The target is the PTS system, glucose subfamily, IIA component domain protein from Lactobacillales.

Target sequence: MFGFFKKKEAKKEETKTPVTSVSIEGTLFSPANGKVIAIGEVSDPVFGEKMMGDGYAVVPTDGKIYAPVNGKVTSVFPTKHAIGLLMDNGTEVLLHMGLDTVELKGAPFEIAVTEGQVVTPETLVATVDLDALATAGKDNAMVVVITNMDKIASFAVTELGETTASKAIGTFTTKG

Starting binder sequence: QSYAVKDLFADPIIAARLVEKAKKNPKLRRKVIRYLEELKKVDPEEFEKFKDVYEYLKKIEEKQ

Predicted structure:
Amino acid sequence: MFGFFKKKEAKKEETKTPVTSVSIEGTLFSPANGKVIAIGEVSDPVFGEKMMGDGYAVVPTDGKIYAPVNGKVTSVFPTKHAIGLLMDNGTEVLLHMGLDTVELKGAPFEIAVTEGQVVTPETLVATVDLDALATAGKDNAMVVVITNMDKIASFAVTELGETTASKAIGTFTTKG
Amino acid sequence: QSYAVKDLFADPIIAARLVEKAKKNPKLRRKVIRYLEELKKVDPEEFEKFKDVYEYLKKIEEKQ
């Protein structure tokens, strides 16, 4: 009889789970309407060979660009072609808009967010003049990479091909 | 051809991350060294901001 009434003291201890040793799941989202391609299909080897980290890209059908994470903006590049993001679980993410775009000096890009701003996958972060990129001969792929892979236990892209902005694309777990 | 190093150096936070990765990845390190050598030729004042980084990456490369 007595053993099964010792219920509540054990439950009290379970409420103090140490969060710093727990592996956490995370999700990355599509920044655009378009087509998800594997990171290895990105032509620049710094991205395509995962030198900056693992991820994916989206070839956009329109210029509305959304945050690929739930998190906050840590950096807006002076030349407006890329945005640094930090997720609550400590994952650092780079959104790089097009390839070889620094030389356009921000002309195709209008940034809709500021450093420190909290964002969700439904937050517009930029508008991009895709015709200006095409006229300049630039690849318009929207590259999403995790830049601190040493904190990541696993990463997978679950949705290749046609997508819409804000759709879940990648999943990962952190190291505990 | 790779243009991403130039793109990534445009922001000091991301440039620092790129340099950290270059310490561990020889292929990336050589691309960063090449970019900094070009920067030294075309914009010596800007290169001076990264001179310590450049010399450090060169030391790592020369150990091989």
């Amino acid at each position: 009889m007595f053993g099964f009434f010792k219920k509540k003291e054990a439950k009290k201890e379970e409420t103090k789970t140490p969060v710093t040793s727990v592996s956490i799941e995370g999700t990355l989202f599509s920044p655009a309407n378009g087509k998800v391609i594997a990171i290895g299909e990105v032509s620049d080897p710094v991205f395509g060979e995962k030198m900056m980290g693992d991820g994916y890209a989206v070839v956009p059908t329109d210029g509305k660009i959304y945050a690929p994470v739930n998190g906050k903006v840590t950096s807006v590049f002076p030349t407006k072609h890329a945005i640094g993001l930090l997720m609550d679980n400590g994952t650092e993410v780079l959104l790089h808009m097009g390839l070889d775009t620094v030389e356009l000096k921000g002309a195709p890009f209008e940034i809709a967010v500021t450093e420190g701003q909290v964002v969700t996958p439904e937050t517009l972060v930029a508008t991009v003049d895709l015709d200006a990129l095409a006229t300049a001969g630039k690849d318009n792929a929207m590259v999403v990479v995790i830049t601190n892979m040493d904190k990541i236990a696993s990463f997978a892209v679950t949705e290749l091909g046609e997508t819409t902005a804000s759709k879940a694309i990648g999943t990962f777990t952190t190291k505990g | 051809q790779s243009y991403a190093v130039k793109d990534l150096f445009a922001d000091p936070i991301i440039a620092a991350r790129l340099v950290e990765k270059a310490k561990k990845n020889p292929k990336l390190r050589r691309k960063v060294i090449r970019y900094l050598e070009e920067l030294k030729k075309v914009d010596p004042e800007e290169f001076e901001k990264f001179k310590d980084v450049y010399e450090y990456l060169k030391k790592i490369e020369e150990k091989q």

Every structure and outcome here comes from computer prediction, and none has been measured at the bench.

The first round makes the binder substitutions Y3K, D11N and R17V. Y3 rests against target D100 and hydrogen-bonds through its backbone to target D44, D11 contacts target S75 and F77, and R17 forms a salt bridge with target E92. The combination is predicted to be very harmful. No reliable binding pose emerges, so the cause cannot be localized. The starting design remains the parent sequence, the best so far, which is replaced only when a round improves on it.

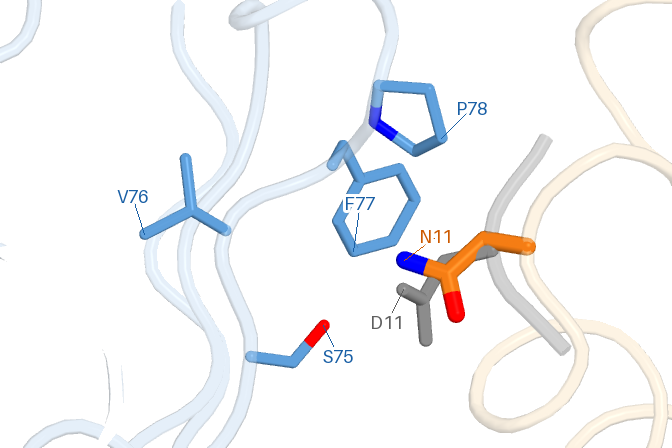
D11N, overlaid on the parent's pose near target S75, F77 and P78, with the old side chain gray, the new one orange and target residues blue. The close-ups each come from a single predicted structure, whose polar contacts are dashed; the discussion ignores those that don't recur across predictions.

Round 2 combines K6I, D11K and I14M. K6, in the first helix, pairs with target D100 and E103, D11 hydrogen-bonds to target S75, and I14, in the second helix, lies against target F77 and L94. These changes are predicted to be strongly harmful, and the binder's placement becomes uncertain. Isoleucine cannot make the salt bridges and lysine reverses the charge at position 11, either of which could contribute.

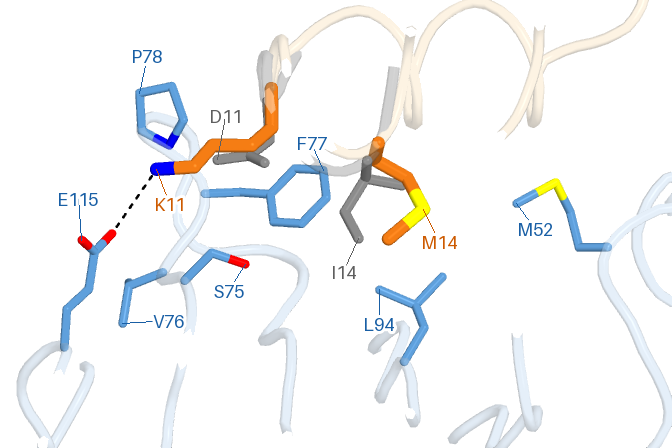
D11K and I14M near target S75, F77 and L94.

L18H and N25A follow in round 3. L18 sits against target M52, while loop residue N25 only grazes target M51. The prediction is that the pair is very harmful, with no dependable pose. A polar histidine may suit the greasy methionine poorly, though its effect is not separated from that of N25A.

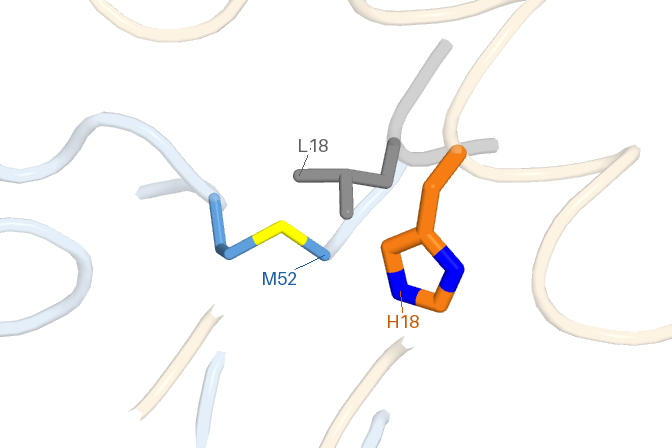
L18H beside target M52.

Round 4 tries S2T and I13A. S2 hydrogen-bonds to target D44 and touches target P45, and I13 brushes target T74 and S75. The pair is predicted to be harmless but brings no gain, and is dropped. Neither new residue keeps a consistent contact, which suggests that the originals carry little of the interface.

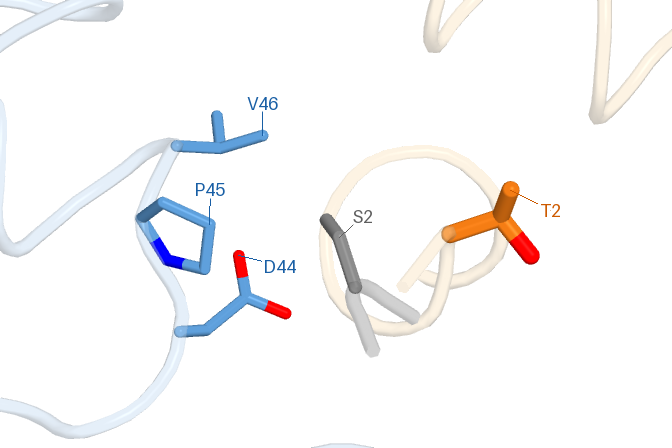
S2T near target D44, P45 and V46.

In round 5 the substitutions are Q1E, K6Y and L18G. Q1 skims target D44, K6 bridges to target D100 and E103, and L18 covers target M52. Together they are predicted to be severely harmful. With no trustworthy pose, the explanation is tentative: position 6 loses its charge, and glycine both removes a nonpolar contact and tends to loosen a helix.

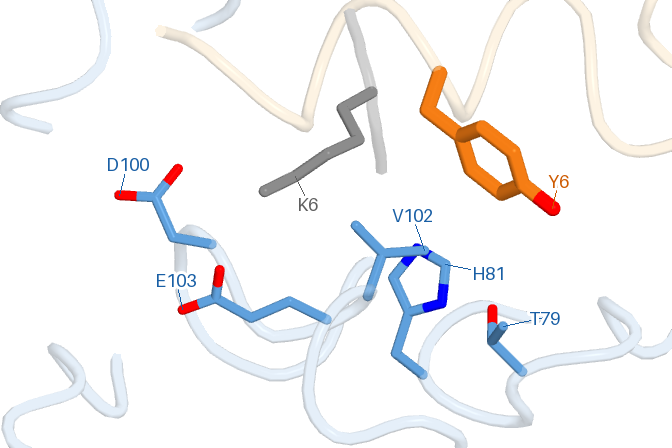
K6Y near target D100, V102 and E103.

Round 6 pairs K6R with R17V, changing the residue that bridges to target D100 and E103 and the one that bridges to target E92. The result is predicted to be harmless, and the parent sequence stays. R6 keeps both salt bridges and the contact with target V102, while V17 only grazes target M52 and T147. The bridge to target E92 therefore looks dispensable, at least alongside R6.

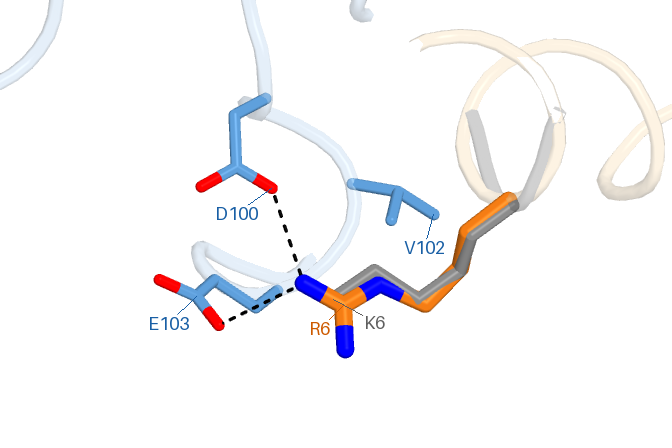
R6 replacing K6 near target D100, V102 and E103.

Y3K and R17V make up round 7. Y3 contacts target D44 and D100, and R17 pairs with target E92. This pairing is predicted to be very harmful, yielding no credible pose. Since R17V was tolerated in round 6, the trouble could lie in Y3K or in this particular combination, and the contacts cannot settle which.

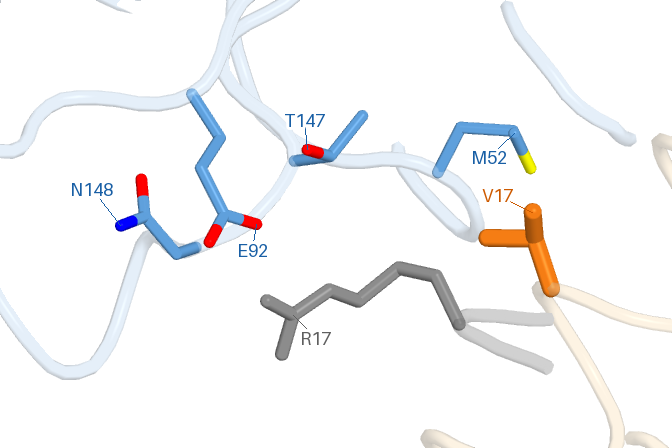
R17V near target M52, E92 and T147.

Round 8 introduces S2E, D7T and A10P. S2 bonds to target D44, and A10 touches target F77. D7, in the first helix, hydrogen-bonds to target H81 and H96 and to the backbone of target D100, T101 and V102. The set is predicted to be highly harmful, and no pose is well defined. Threonine probably cannot reproduce the carboxylate's network, but a proline in the helix and an acid beside target D44 are also suspects.

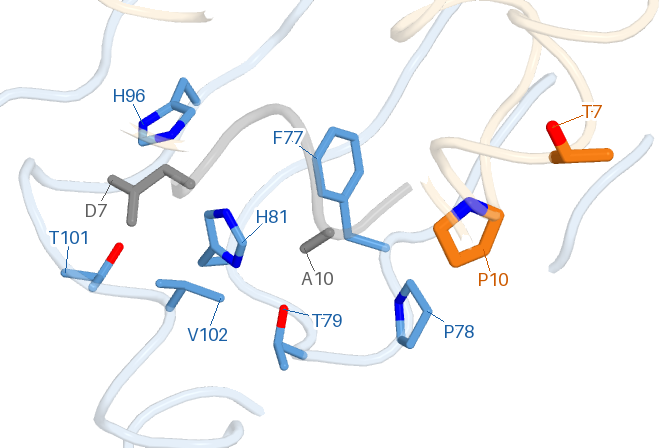
D7T and A10P, overlaid on the parent's pose near target F77, H81, H96 and T101.

Round 9 brings together Y3K, D7L and I14M. Y3 lies by target D44 and D100, D7 is bonded into the site around target H81 and H96, and I14 meets target F77 and L94. The predicted effect is very harmful, with the binding position unresolved. Leucine has no side-chain hydrogen-bond acceptors to offer that polar site, making D7L a plausible cause.

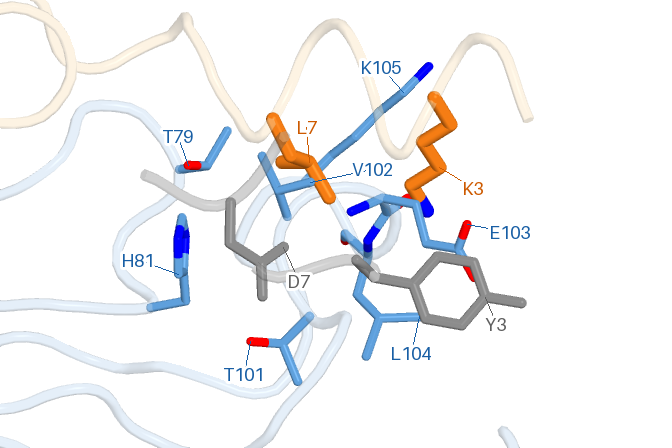
D7L and Y3K, overlaid on the parent's pose near target H81, T101, V102 and E103.

In round 10, D7L and D11Y replace two aspartates, one at the target's histidines and the other at target S75 and F77. The exchange is predicted to be very harmful, again without a reliable pose. Every variant lacking D7 has fared this way, which points to its importance, although it is never changed alone.

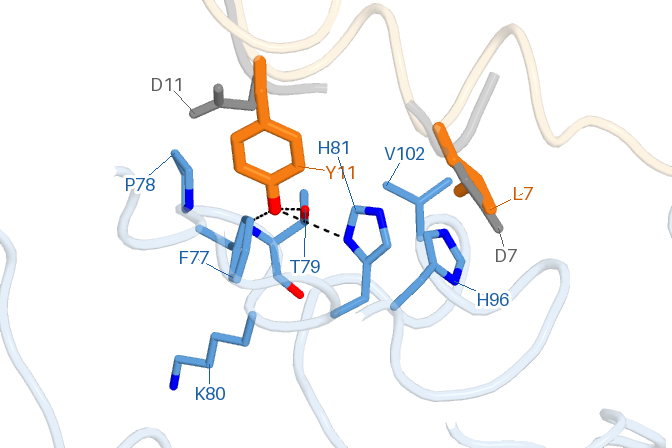
D7L and D11Y near target F77, P78, H81 and H96.

Round 11 tests Q1M and K27I. Q1 lightly touches target D44, and K27, in the third helix, pairs with target E49 and leans on target M51. These are predicted to be harmless, with no advantage to carry forward. M1 has no lasting contact, I27 still meets target M51, and binder A4 now rests against target D44. The lost salt bridge seems to matter little, perhaps because nonpolar contact is enough here.

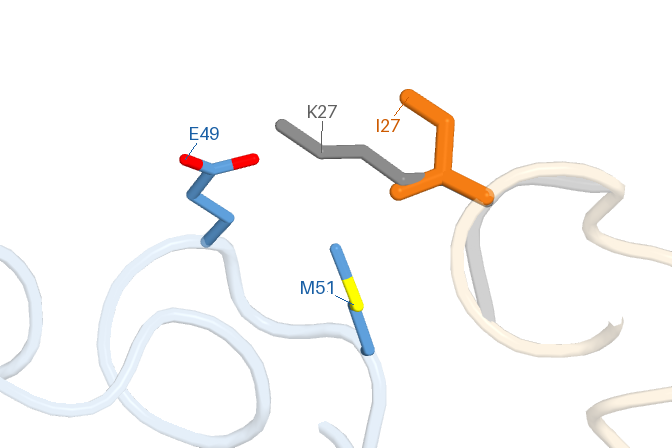
K27I near target E49 and M51.

D11V and I13M come in round 12. D11, in the loop between the first two helices, bonds to target S75 and touches target F77, while I13 grazes target T74 and S75. The pair is predicted to be harmful, though less so than the earlier setbacks. V11 retains the contact with target F77 but loses the hydrogen bond, and M13 remains marginal. Because position 13 tolerated alanine, the change at position 11 is the likelier cause.

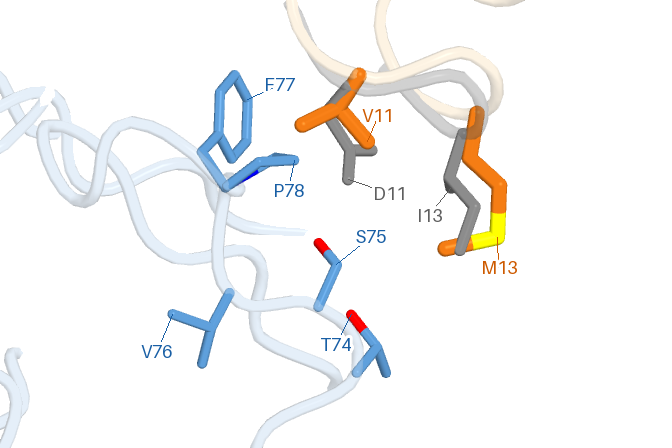
D11V and I13M near target T74, S75 and F77.

Round 13 makes I14M and E45A. I14 sits on target F77 and L94, and binder E45, in the fourth helix, has no regular target contact. The combination is predicted to be helpful and becomes the parent sequence. M14 meets the same two residues and A45 remains out of contact, while binder A10 and L18 lose touch with target F77 and M52, respectively. Flexible methionine may fit the patch better, or alanine may steady its helix, but the contacts do not explain the gain.

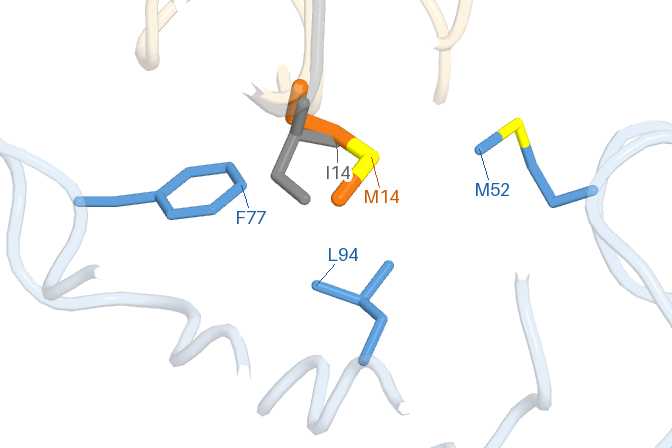
I14M near target M52, F77 and L94.

Round 14 applies V5L, M14F and R17F to this new parent. V5 brushes target V46, M14 contacts target F77 and L94, and R17 pairs with target E92. The trio is predicted to be very harmful. L5 now rests on target V46, F14 keeps its predecessor's partners, and F17 lies against target M52 and T147. Despite further nonpolar contacts nearby, binder D7 loses its packing against target V102, and binder K21 loses its hydrogen bond to target M52 and its packing against target T147. The added bulk may push the helices out of position.

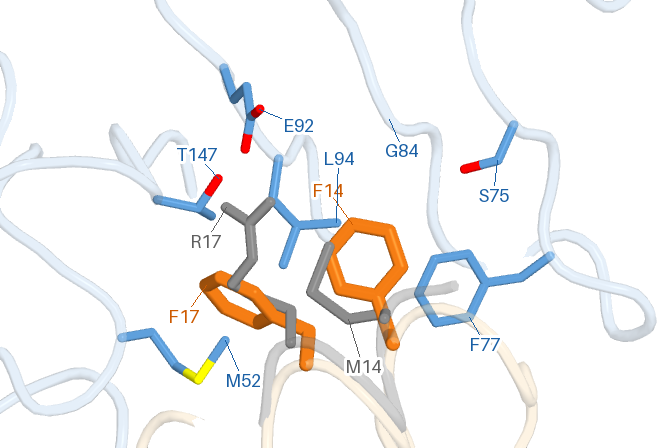
M14F and R17F near target M52, F77, E92, L94 and T147.

Round 15 tries L8A and I13L. L8, in the first helix, presses on target M52, and I13 is just within reach of target T74 and S75. Prediction marks the pair as strongly harmful. A8 merely grazes target F77, L13 makes no stable contact, and binder D7 loses its bond to the backbone of target T101. Shrinking L8 probably leaves a gap that also unsettles its neighbor D7.

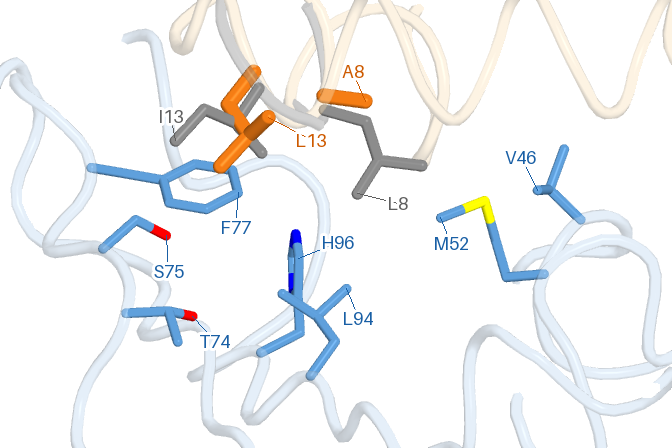
L8A and I13L near target M52, T74, S75 and F77.

Y3K and K31E form round 16. Y3 contacts target D44 and D100, and K31, in the third helix, rests on target M51. This pair is predicted to be helpful, and both substitutions enter the parent sequence. K3 preserves the tyrosine's contacts, E31 touches target V46 as well as M51, and binder L18 regains target M52. Lysine may suit the acidic surroundings, although it forms no salt bridge, or E31 may seat the helix better. Neither can claim the credit alone, but the earlier setbacks involving Y3K evidently depended on context.

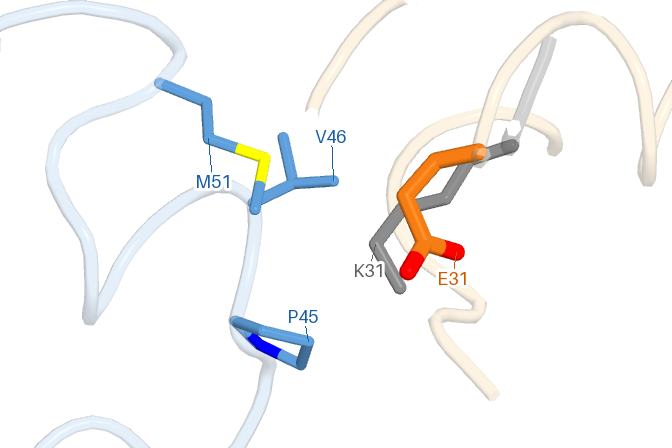
K31E near target P45, V46 and M51.

Round 17 combines K6R, I13K and L18V. K6 pairs with target D100 and E103, I13 has no consistent contact in the current parent, and L18 touches target M52. The three are predicted to be helpful and are kept. R6 maintains both salt bridges, V18 stays on target M52, and K13 makes a new salt bridge to target E115. That added charge pair is the most apparent explanation, though it is not tested alone.

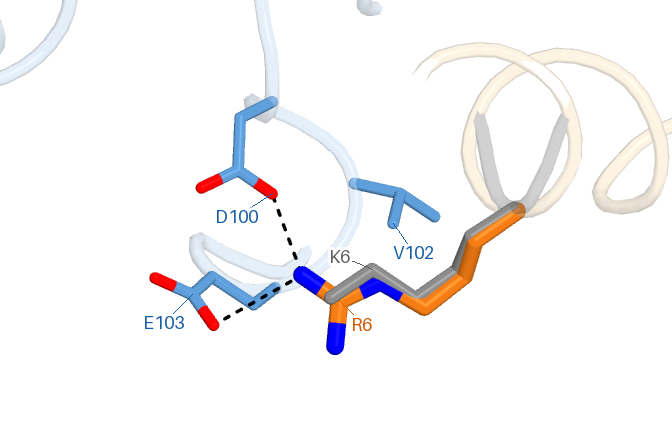
K6R near target D100, V102 and E103.

The best design overall carries Y3K, K6R, I13K, I14M, L18V, K31E and E45A. It is predicted to be far better than the start, with a confidently modelled interface.

Final binder sequence: QSKAVRDLFADPKMAARVVEKAKKNPKLRREVIRYLEELKKVDPAEFEKFKDVYEYLKKIEEKQ

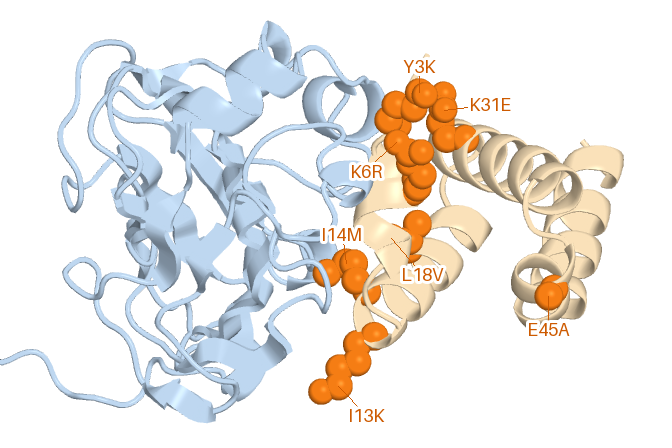
The whole final complex, with the target pale blue, the binder pale orange and the side chains that differ from the start shown as orange spheres.

For this target, the predictions favor an aspartate at binder position 7, bonded into the site formed by target H81, H96 and the backbone of D100 to V102. They favor lysine or arginine at position 6 facing target D100 and E103, and aspartate at position 11 beside target S75. Lysine at position 13 can add a bridge to target E115. The binder's backbone at positions 3 and 4 holds target D44, and binder K21 bonds to the backbone of target M52 and T147.

The nonpolar surface appears to want aliphatic side chains of moderate size: leucine at binder position 8 and leucine or valine at 18 against target M52, and methionine or isoleucine at 14 against target F77. Binder L28 and E31 cover target V46 and M51. Binder positions 1 and 2 and the salt bridges from 17 and 27 look more negotiable.

The predictions argue against replacing binder D7 or D11, removing the positive charge at 6, shrinking L8, placing histidine or glycine at 18, or putting aromatic rings at both 14 and 17. Each of these warnings comes from substitutions made in groups, and Y3K shows that one substitution can belong to both a poorer design and a better one.